AN7484 is an uncharacterized protein from the fungus Emericella nidulans, and it served here as the target for a 90-residue minibinder.

Target sequence: MAGFASANLLERVPEDEVLPAEFTVKAPPETDIWAKPPSTERFNAPILYKSIPLDTFKRARVAFSANWSQKYDQGGLIIVLNGNSGDRKWVKTGIEFTHDKPHLSTVAKDRWADWSLLPVPSGGTGATLEVVREPDDSLWIYLIQGVQKSPIREVTWVFAEEDVRDAWIGVYAARPSSAGGDLVVNFASLIIEVTDSTTK

Starting binder: GKRRKAYMLEYEDEEGELMTIYLEFVFEGGKVYLTLKVYDLNDEAPNFIKPIKEIEAELTEEQFEEFMKKVKELAEEGLVKLVVLYQSKD

Co-folded model of the target and the binder:
Amino acid sequence: MAGFASANLLERVPEDEVLPAEFTVKAPPETDIWAKPPSTERFNAPILYKSIPLDTFKRARVAFSANWSQKYDQGGLIIVLNGNSGDRKWVKTGIEFTHDKPHLSTVAKDRWADWSLLPVPSGGTGATLEVVREPDDSLWIYLIQGVQKSPIREVTWVFAEEDVRDAWIGVYAARPSSAGGDLVVNFASLIIEVTDSTTK
Amino acid sequence: GKRRKAYMLEYEDEEGELMTIYLEFVFEGGKVYLTLKVYDLNDEAPNFIKPIKEIEAELTEEQFEEFMKKVKELAEEGLVKLVVLYQSKD
């Protein structure tokens, strides 16, 4: 599996480097990942990712937290499907600050962004989320709280997509607000698991 | 030159709570430098994104091979799941 790369970051991660067990992503103001065609598309938020063939994806998991303070501050896991024509589809799942508190947030974008929210169940500023390719080729998103693994979203189309040059699997952060300086999202225990390439 | 290998072990403690162990090995000068960090992924705990235990150690290459052999045996028995994060080369 290739090393990590970055999009929309001034600081590049060397592709052959292993990420530390704990790391951060900083999002400047006026960054987002969103789509409301035909008029709105935003994809300028920093992403730290591995590029993989989509059909090798098994799961990804990360623990994360931040001092969410500006409207629409966000961070978590992201999957980006890069089409051969340059078209992108994506799923982001994490925490997003809205209605004056943090929420577990999932946005799935096939053509339009489709957003679901619930208040963070722990009442805190962090979560551990896992995205899994299930045997029926659906994407499931789980919240892990100690001994509990709770489903929060299914996305049915990700692994059925045929026009995918490569998939980005990783983490992201965004601060859509114009105020507040950089958002710092803290990540730990990231895994990105793919099918075993030792099949020679 | 320096080689690096990194792994994540996943296991459930006796209460069923998901735990992870981050293992990093840096190979330099015939020695192996281990960094080990244990995480409890319970988001109700304060500072859950910080390790609850950290160990640094110097190993021989023989000690590294024996350690990884035991890890792989535990994985075959289903007691842990071994995830390869990085290997610089074979």

The site lay across several β-strands of the target, where charged residues (Glu22, Arg59, Arg61, Glu193) sat among nonpolar ones (Ala63, Phe64, Ile191). Loops bearing Val18, Ala127 and Gly146 bordered it. The structures and binding effects described here, however plausible, are computed predictions and were never measured.

The first design carried Thr20→Gln/Tyr86→Lys. In the binder's second strand, Thr20 had only grazed target Arg61 and Ser189, while Tyr86, in the fifth, had rested against target Asp16 and Val18. Once the pair was introduced, the protein became a weaker predicted binder than the start, which remained the running best. Gln20 hydrogen-bonded to target Arg61. Lys86 retained a hydrogen bond to the Asp16 backbone but packed only against Val18. Losing the aromatic ring may have mattered, although neither substitution was tested alone.

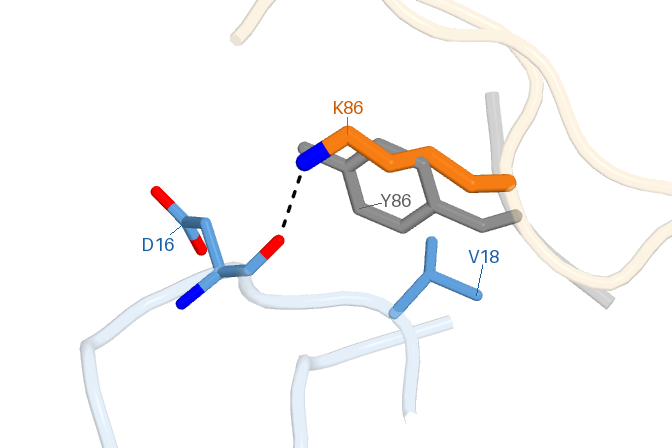
Tyr86→Lys beside target Asp16 and Val18, with the old side chain in gray, the new one in orange and target residues in blue. Throughout, dashed lines are the polar contacts of just the one model drawn; the discussion ignores those that don't recur across predictions.

Asn42→Asp/Glu66→Lys altered a loop residue lying against target Gly146 and a helix residue with no steady target contact. Upon these substitutions, the complex was predicted to form about as readily as before, and they were set aside. Asp42 only brushed Gly146, and Lys66 found no lasting partner.

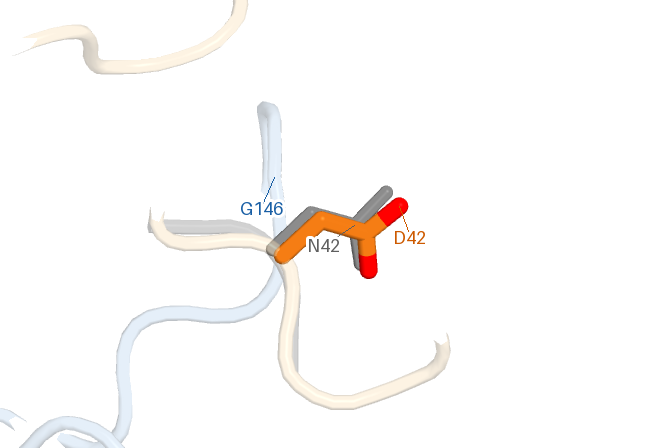
Asn42→Asp beside target Gly146.

In Phe48→Ala/Lys81→Gln, the loop phenylalanine had covered target Ala63, Gly126 and Ala127. The fifth-strand lysine had formed a salt bridge with target Glu193, near the like charges of Lys58 and Arg59. After the change, the modelled binder held the target more loosely than the running best did. Ala48 scarcely reached the surface, and Gln81 offered Glu193 a neutral hydrogen bond. Reduced nonpolar burial, the lost ion pair or both could have been responsible.

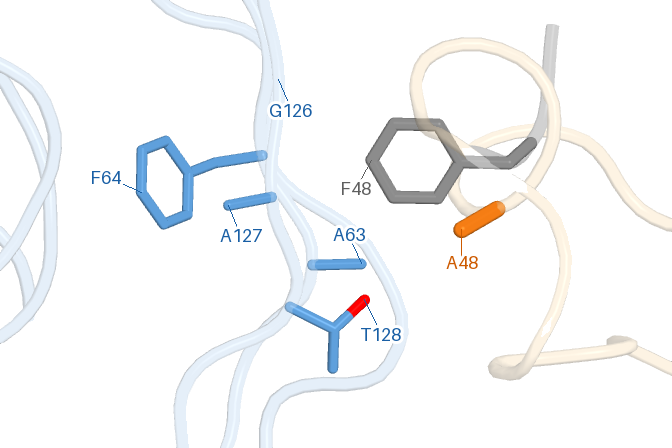
Phe48→Ala among target Ala63, Phe64, Gly126, Ala127 and Thr128.

Asp43→Pro replaced a loop residue that leaned on target Ala127. In the computational screen, it was predicted to strengthen binding, and this design became the running best. Pro43 kept the same contact, while binder Glu44 now met target Ser122 and binder Tyr39 met target Ala188. Proline restricts the backbone and may have steadied the loop, and its uncharged ring was plausibly a better neighbour for an alanine.

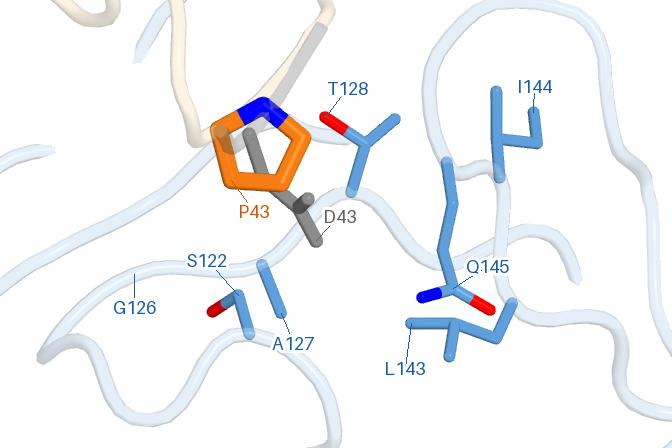
Asp43→Pro with target Ser122, Gly126, Ala127 and nearby residues.

Glu10→Trp changed a first-strand residue that made salt bridges with target Arg59 and Arg61. The binder with tryptophan was predicted to underperform the running best by a wide margin. The indole lay against both arginines and target Ile191, but this packing apparently could not replace a complementary charge.

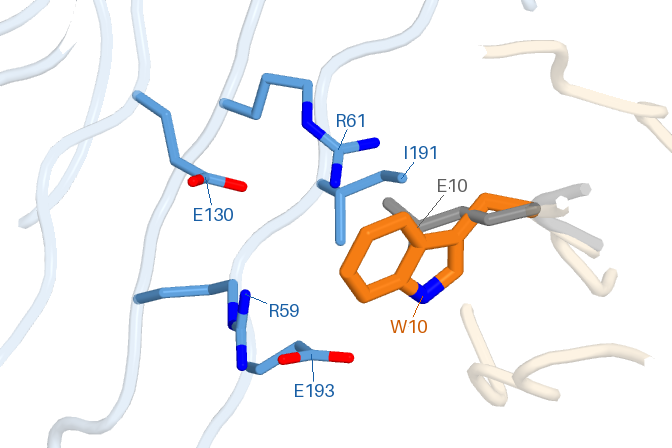
Glu10→Trp with target Arg59, Arg61, Glu130, Ile191 and Glu193.

Lys89→Tyr fell near the binder's C-terminus, where the lysine had no persistent contact. Once tyrosine was introduced, the design was neither a tighter nor a weaker binder in the prediction, and it was not retained. The ring reached target Met1, but contact between two chain ends probably offered little.

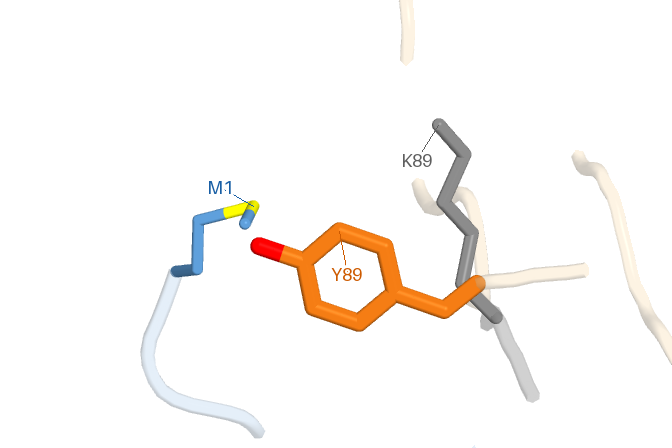
Lys89→Tyr beside target Met1.

Lys37→His exchanged a third-strand residue that formed a salt bridge with target Glu22. Upon substitution, the complex was expected to form about as readily, so lysine stayed. His37 hydrogen-bonded to Glu22 and lay against target Ala21, perhaps a fair trade for the ion pair.

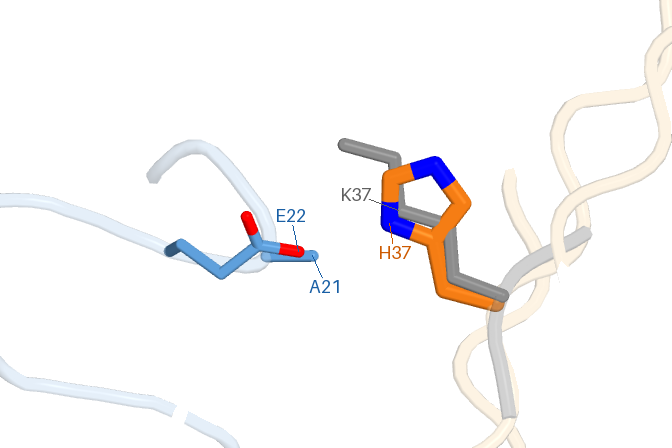
Lys37→His beside target Ala21 and Glu22.

Thr20→Val put a methyl in place of the hydroxyl of a residue that, in the running best, hydrogen-bonded to target Ser189. Afterwards the modelled binder held on about as tightly, and threonine was kept. Val20 made only glancing contact with target Arg61 and Ser189, suggesting that the hydrogen bond had contributed little.

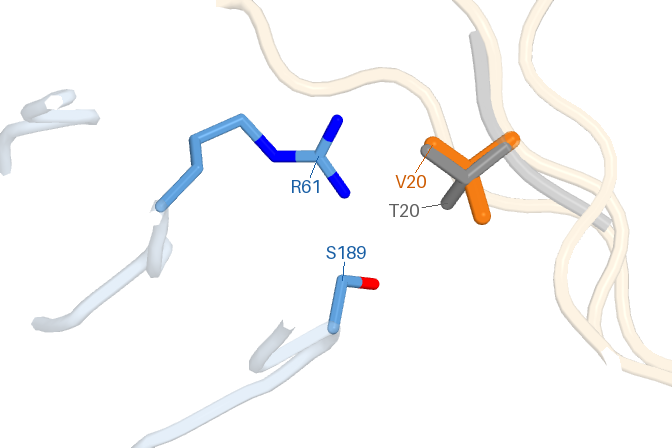
Thr20→Val beside target Arg61 and Ser189.

Glu24→Leu concerned a second-strand position without a steady partner on the target. The screen predicted slightly stronger binding, and the substitution joined Pro43 in the running best. Leu24 settled against target Val18, while binder Tyr22 gained a hydrogen bond to the backbone of target Leu19 and contact with Pro20. A nonpolar partner for the valine may have helped seat the strand against this target loop.

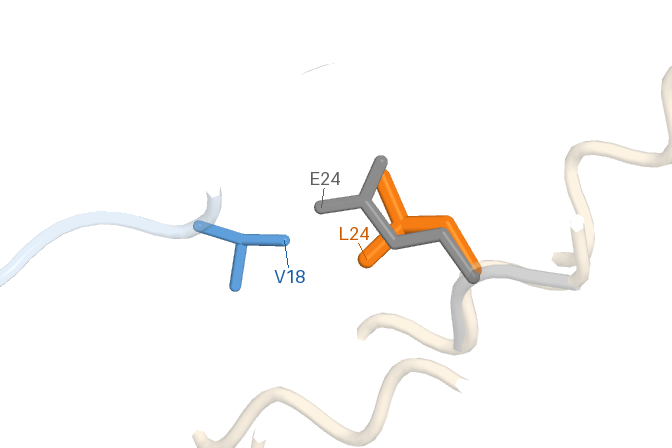
Glu24→Leu beside target Val18.

Glu17→Asn/Lys50→Arg involved a second-strand residue touching target Gly146 and a loop residue at the fringe of target Glu22. The binder with both matched the running best in predicted binding and was not carried forward. Asn17 added a hydrogen bond to the backbone of target Val147, and Arg50 remained peripheral. Binder Leu24 lost contact with target Val18, so gains and losses may have cancelled.

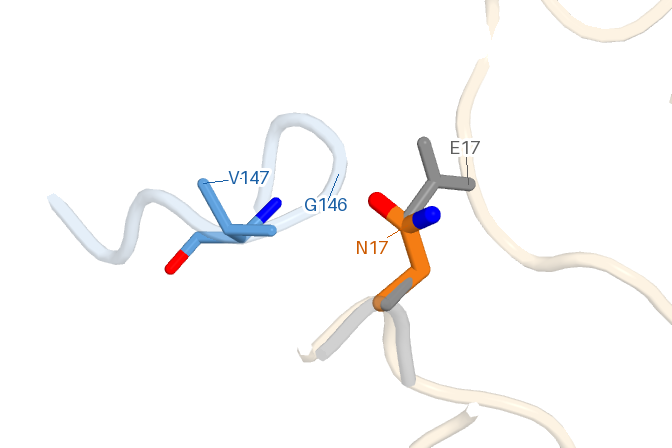
Glu17→Asn beside target Gly146 and Val147.

Leu41→Gln replaced a loop residue that nestled against target Arg61 and Thr128 and made a backbone hydrogen bond to the latter. Once glutamine was introduced, the design became a weaker predicted binder. Gln41 preserved that bond and added one to target Ser189, but the packing was gone. The position seemed to prefer a nonpolar side chain, perhaps because an amide must shed water to fit there.

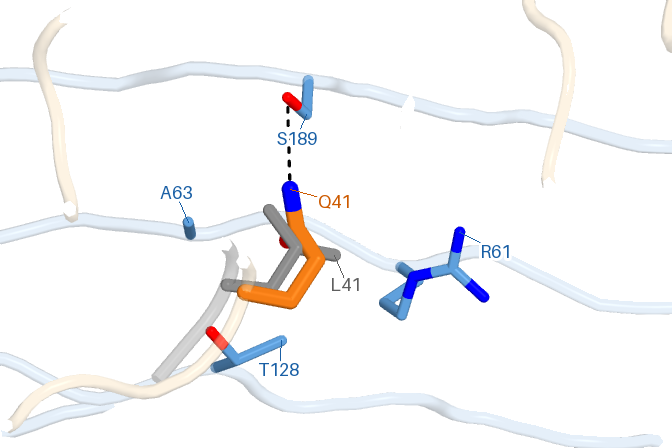
Leu41→Gln among target Arg61, Ala63, Thr128 and Ser189.

Asn42→Tyr/Ile49→Val lay in the same binder loop. The asparagine had touched target Gly146, and the isoleucine target Ala63, Phe64, Asn186 and Ala188. Upon these substitutions, the complex was predicted to form far less readily. Tyr42 spread over target Gln145 and Gly146, Val49 no longer reached Asn186, and binder Tyr22 let go of target Leu19 and Pro20. Added bulk at one position or reduced reach at the other might explain the result, but the two could not be separated.

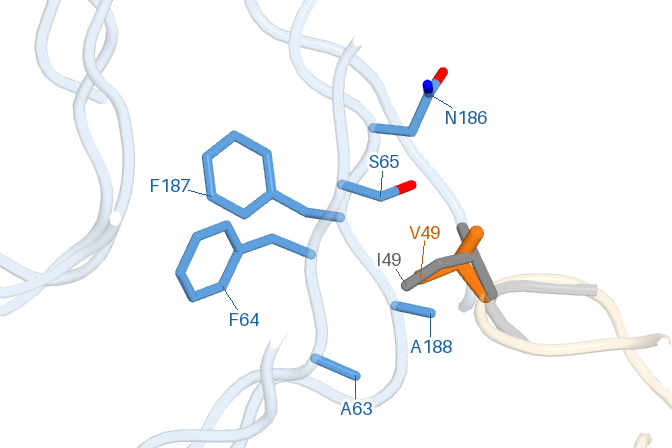
Ile49→Val with target Ala63, Phe64, Asn186, Ala188 and their neighbours.

Pro51→Tyr changed a loop residue that only skimmed target Glu22. After the substitution, the modelled binder held on much more loosely than the running best. Tyr51 made equally little contact, so its own interactions did not explain the loss. Contacts by binder Glu17, Thr20 and Leu24 disappeared, hinting that the bulky ring disturbed the wider fit.

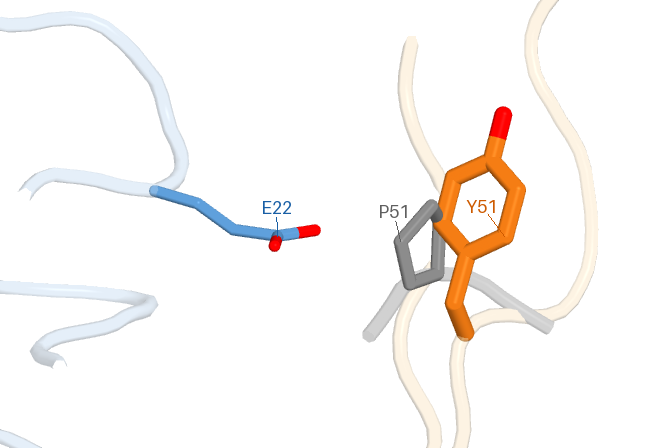
Pro51→Tyr beside target Glu22.

Ile49→Leu/Val83→Pro combined the loop position over target Ala63 and Phe64 with a fifth-strand position on target Ile191. The pair was predicted to leave binding essentially unchanged and was not adopted. Leu49 additionally reached target Ser65, and Pro83 touched target Ile191 and Glu193. Proline often suits strands poorly, so opposing effects were possible.

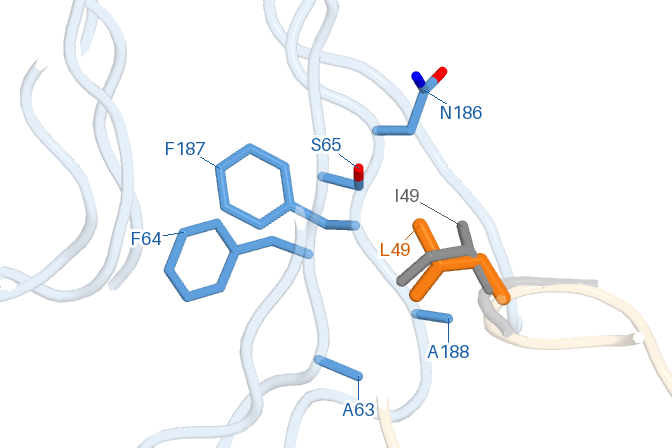
Ile49→Leu with target Ala63, Phe64, Ser65, Asn186, Phe187 and Ala188.

Arg4→Tyr/Ile49→Leu paired the same loop substitution with one in the first strand, where arginine had lain against target Val18. This binder was predicted to outbind the running best and took its place. Tyr4 stayed on Val18, while Leu49 gained target Ser65 and gave up Ala188. An aromatic ring plausibly suited the valine better than a charged side chain, but tyrosine was never tested alone, and leucine may have contributed.

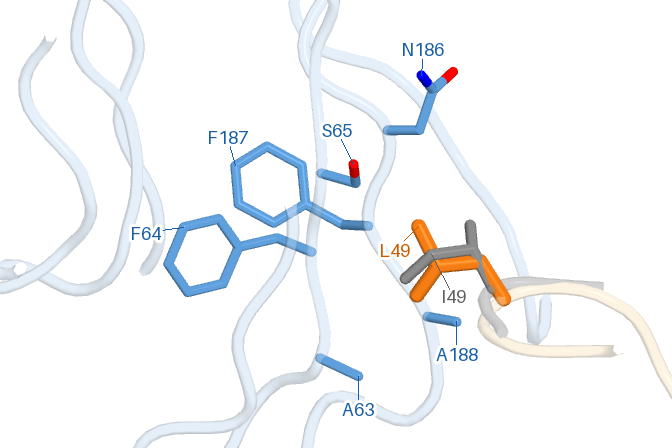
Ile49→Leu among target Ala63, Phe64, Ser65, Asn186 and adjacent residues.

Pro51→Asn returned to the proline at the edge of target Glu22. With asparagine introduced, the binder was computed to be neither tighter nor weaker, and proline remained. Asn51 made a backbone hydrogen bond to Glu22. Proline thus appeared dispensable, and the earlier result more likely reflected tyrosine's size or shape.

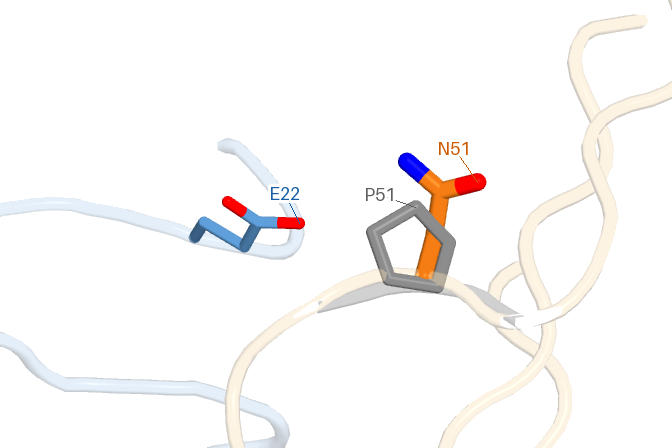
Pro51→Asn beside target Glu22.

Glu10→Tyr again replaced the partner of target Arg59 and Arg61, a glutamate that also lay near the like charge of target Glu130. The binder with tyrosine underperformed the running best in the prediction. Tyr10 packed against target Arg61, Ile191 and Glu193 and hydrogen-bonded to the last. That bond may have made the loss milder than with tryptophan, but neither ring seemed to compensate for the salt bridges.

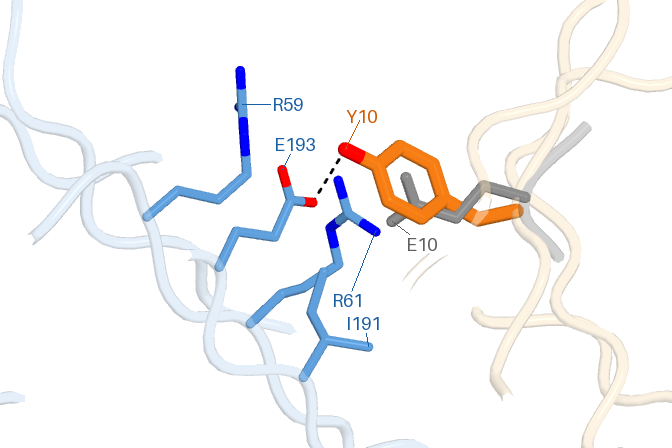
Glu10→Tyr with target Arg59, Arg61, Ile191 and Glu193.

The best design overall carried Arg4→Tyr/Glu24→Leu/Asp43→Pro/Ile49→Leu. It was predicted to bind far better than the start, and its interface was modelled with confidence.

Final binder: GKRYKAYMLEYEDEEGELMTIYLLFVFEGGKVYLTLKVYDLNPEAPNFLKPIKEIEAELTEEQFEEFMKKVKELAEEGLVKLVVLYQSKD

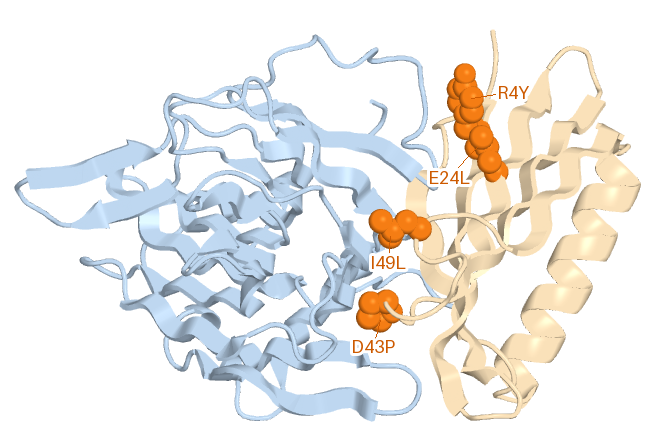
The final complex, with the target in pale blue, the binder in pale orange and the side chains that differ from the start as orange spheres.

Taken together, the predictions favored a binder with glutamate at position 10, facing target Arg59 and Arg61, and a loop that packed through nonpolar side chains. That loop offered leucine at 41, proline at 43 and, on the less direct evidence of paired substitutions, phenylalanine at 48 and leucine or isoleucine at 49. Around target Val18, they favored nonpolar or aromatic partners: leucine at binder position 24 gave a slight gain, and tyrosines at 4 and 86 were supported only through paired changes, as was the lysine at 81 opposite target Glu193.

The predictions disfavored aromatic residues at binder position 10, glutamine at 41, tyrosine at 51 and the combination of Tyr42 with Val49. Binder positions 20, 37 and 89 tolerated the single substitutions tried. An added hydrogen bond was generally a poor reason to give up existing nonpolar packing or the charge pairing with the two arginines.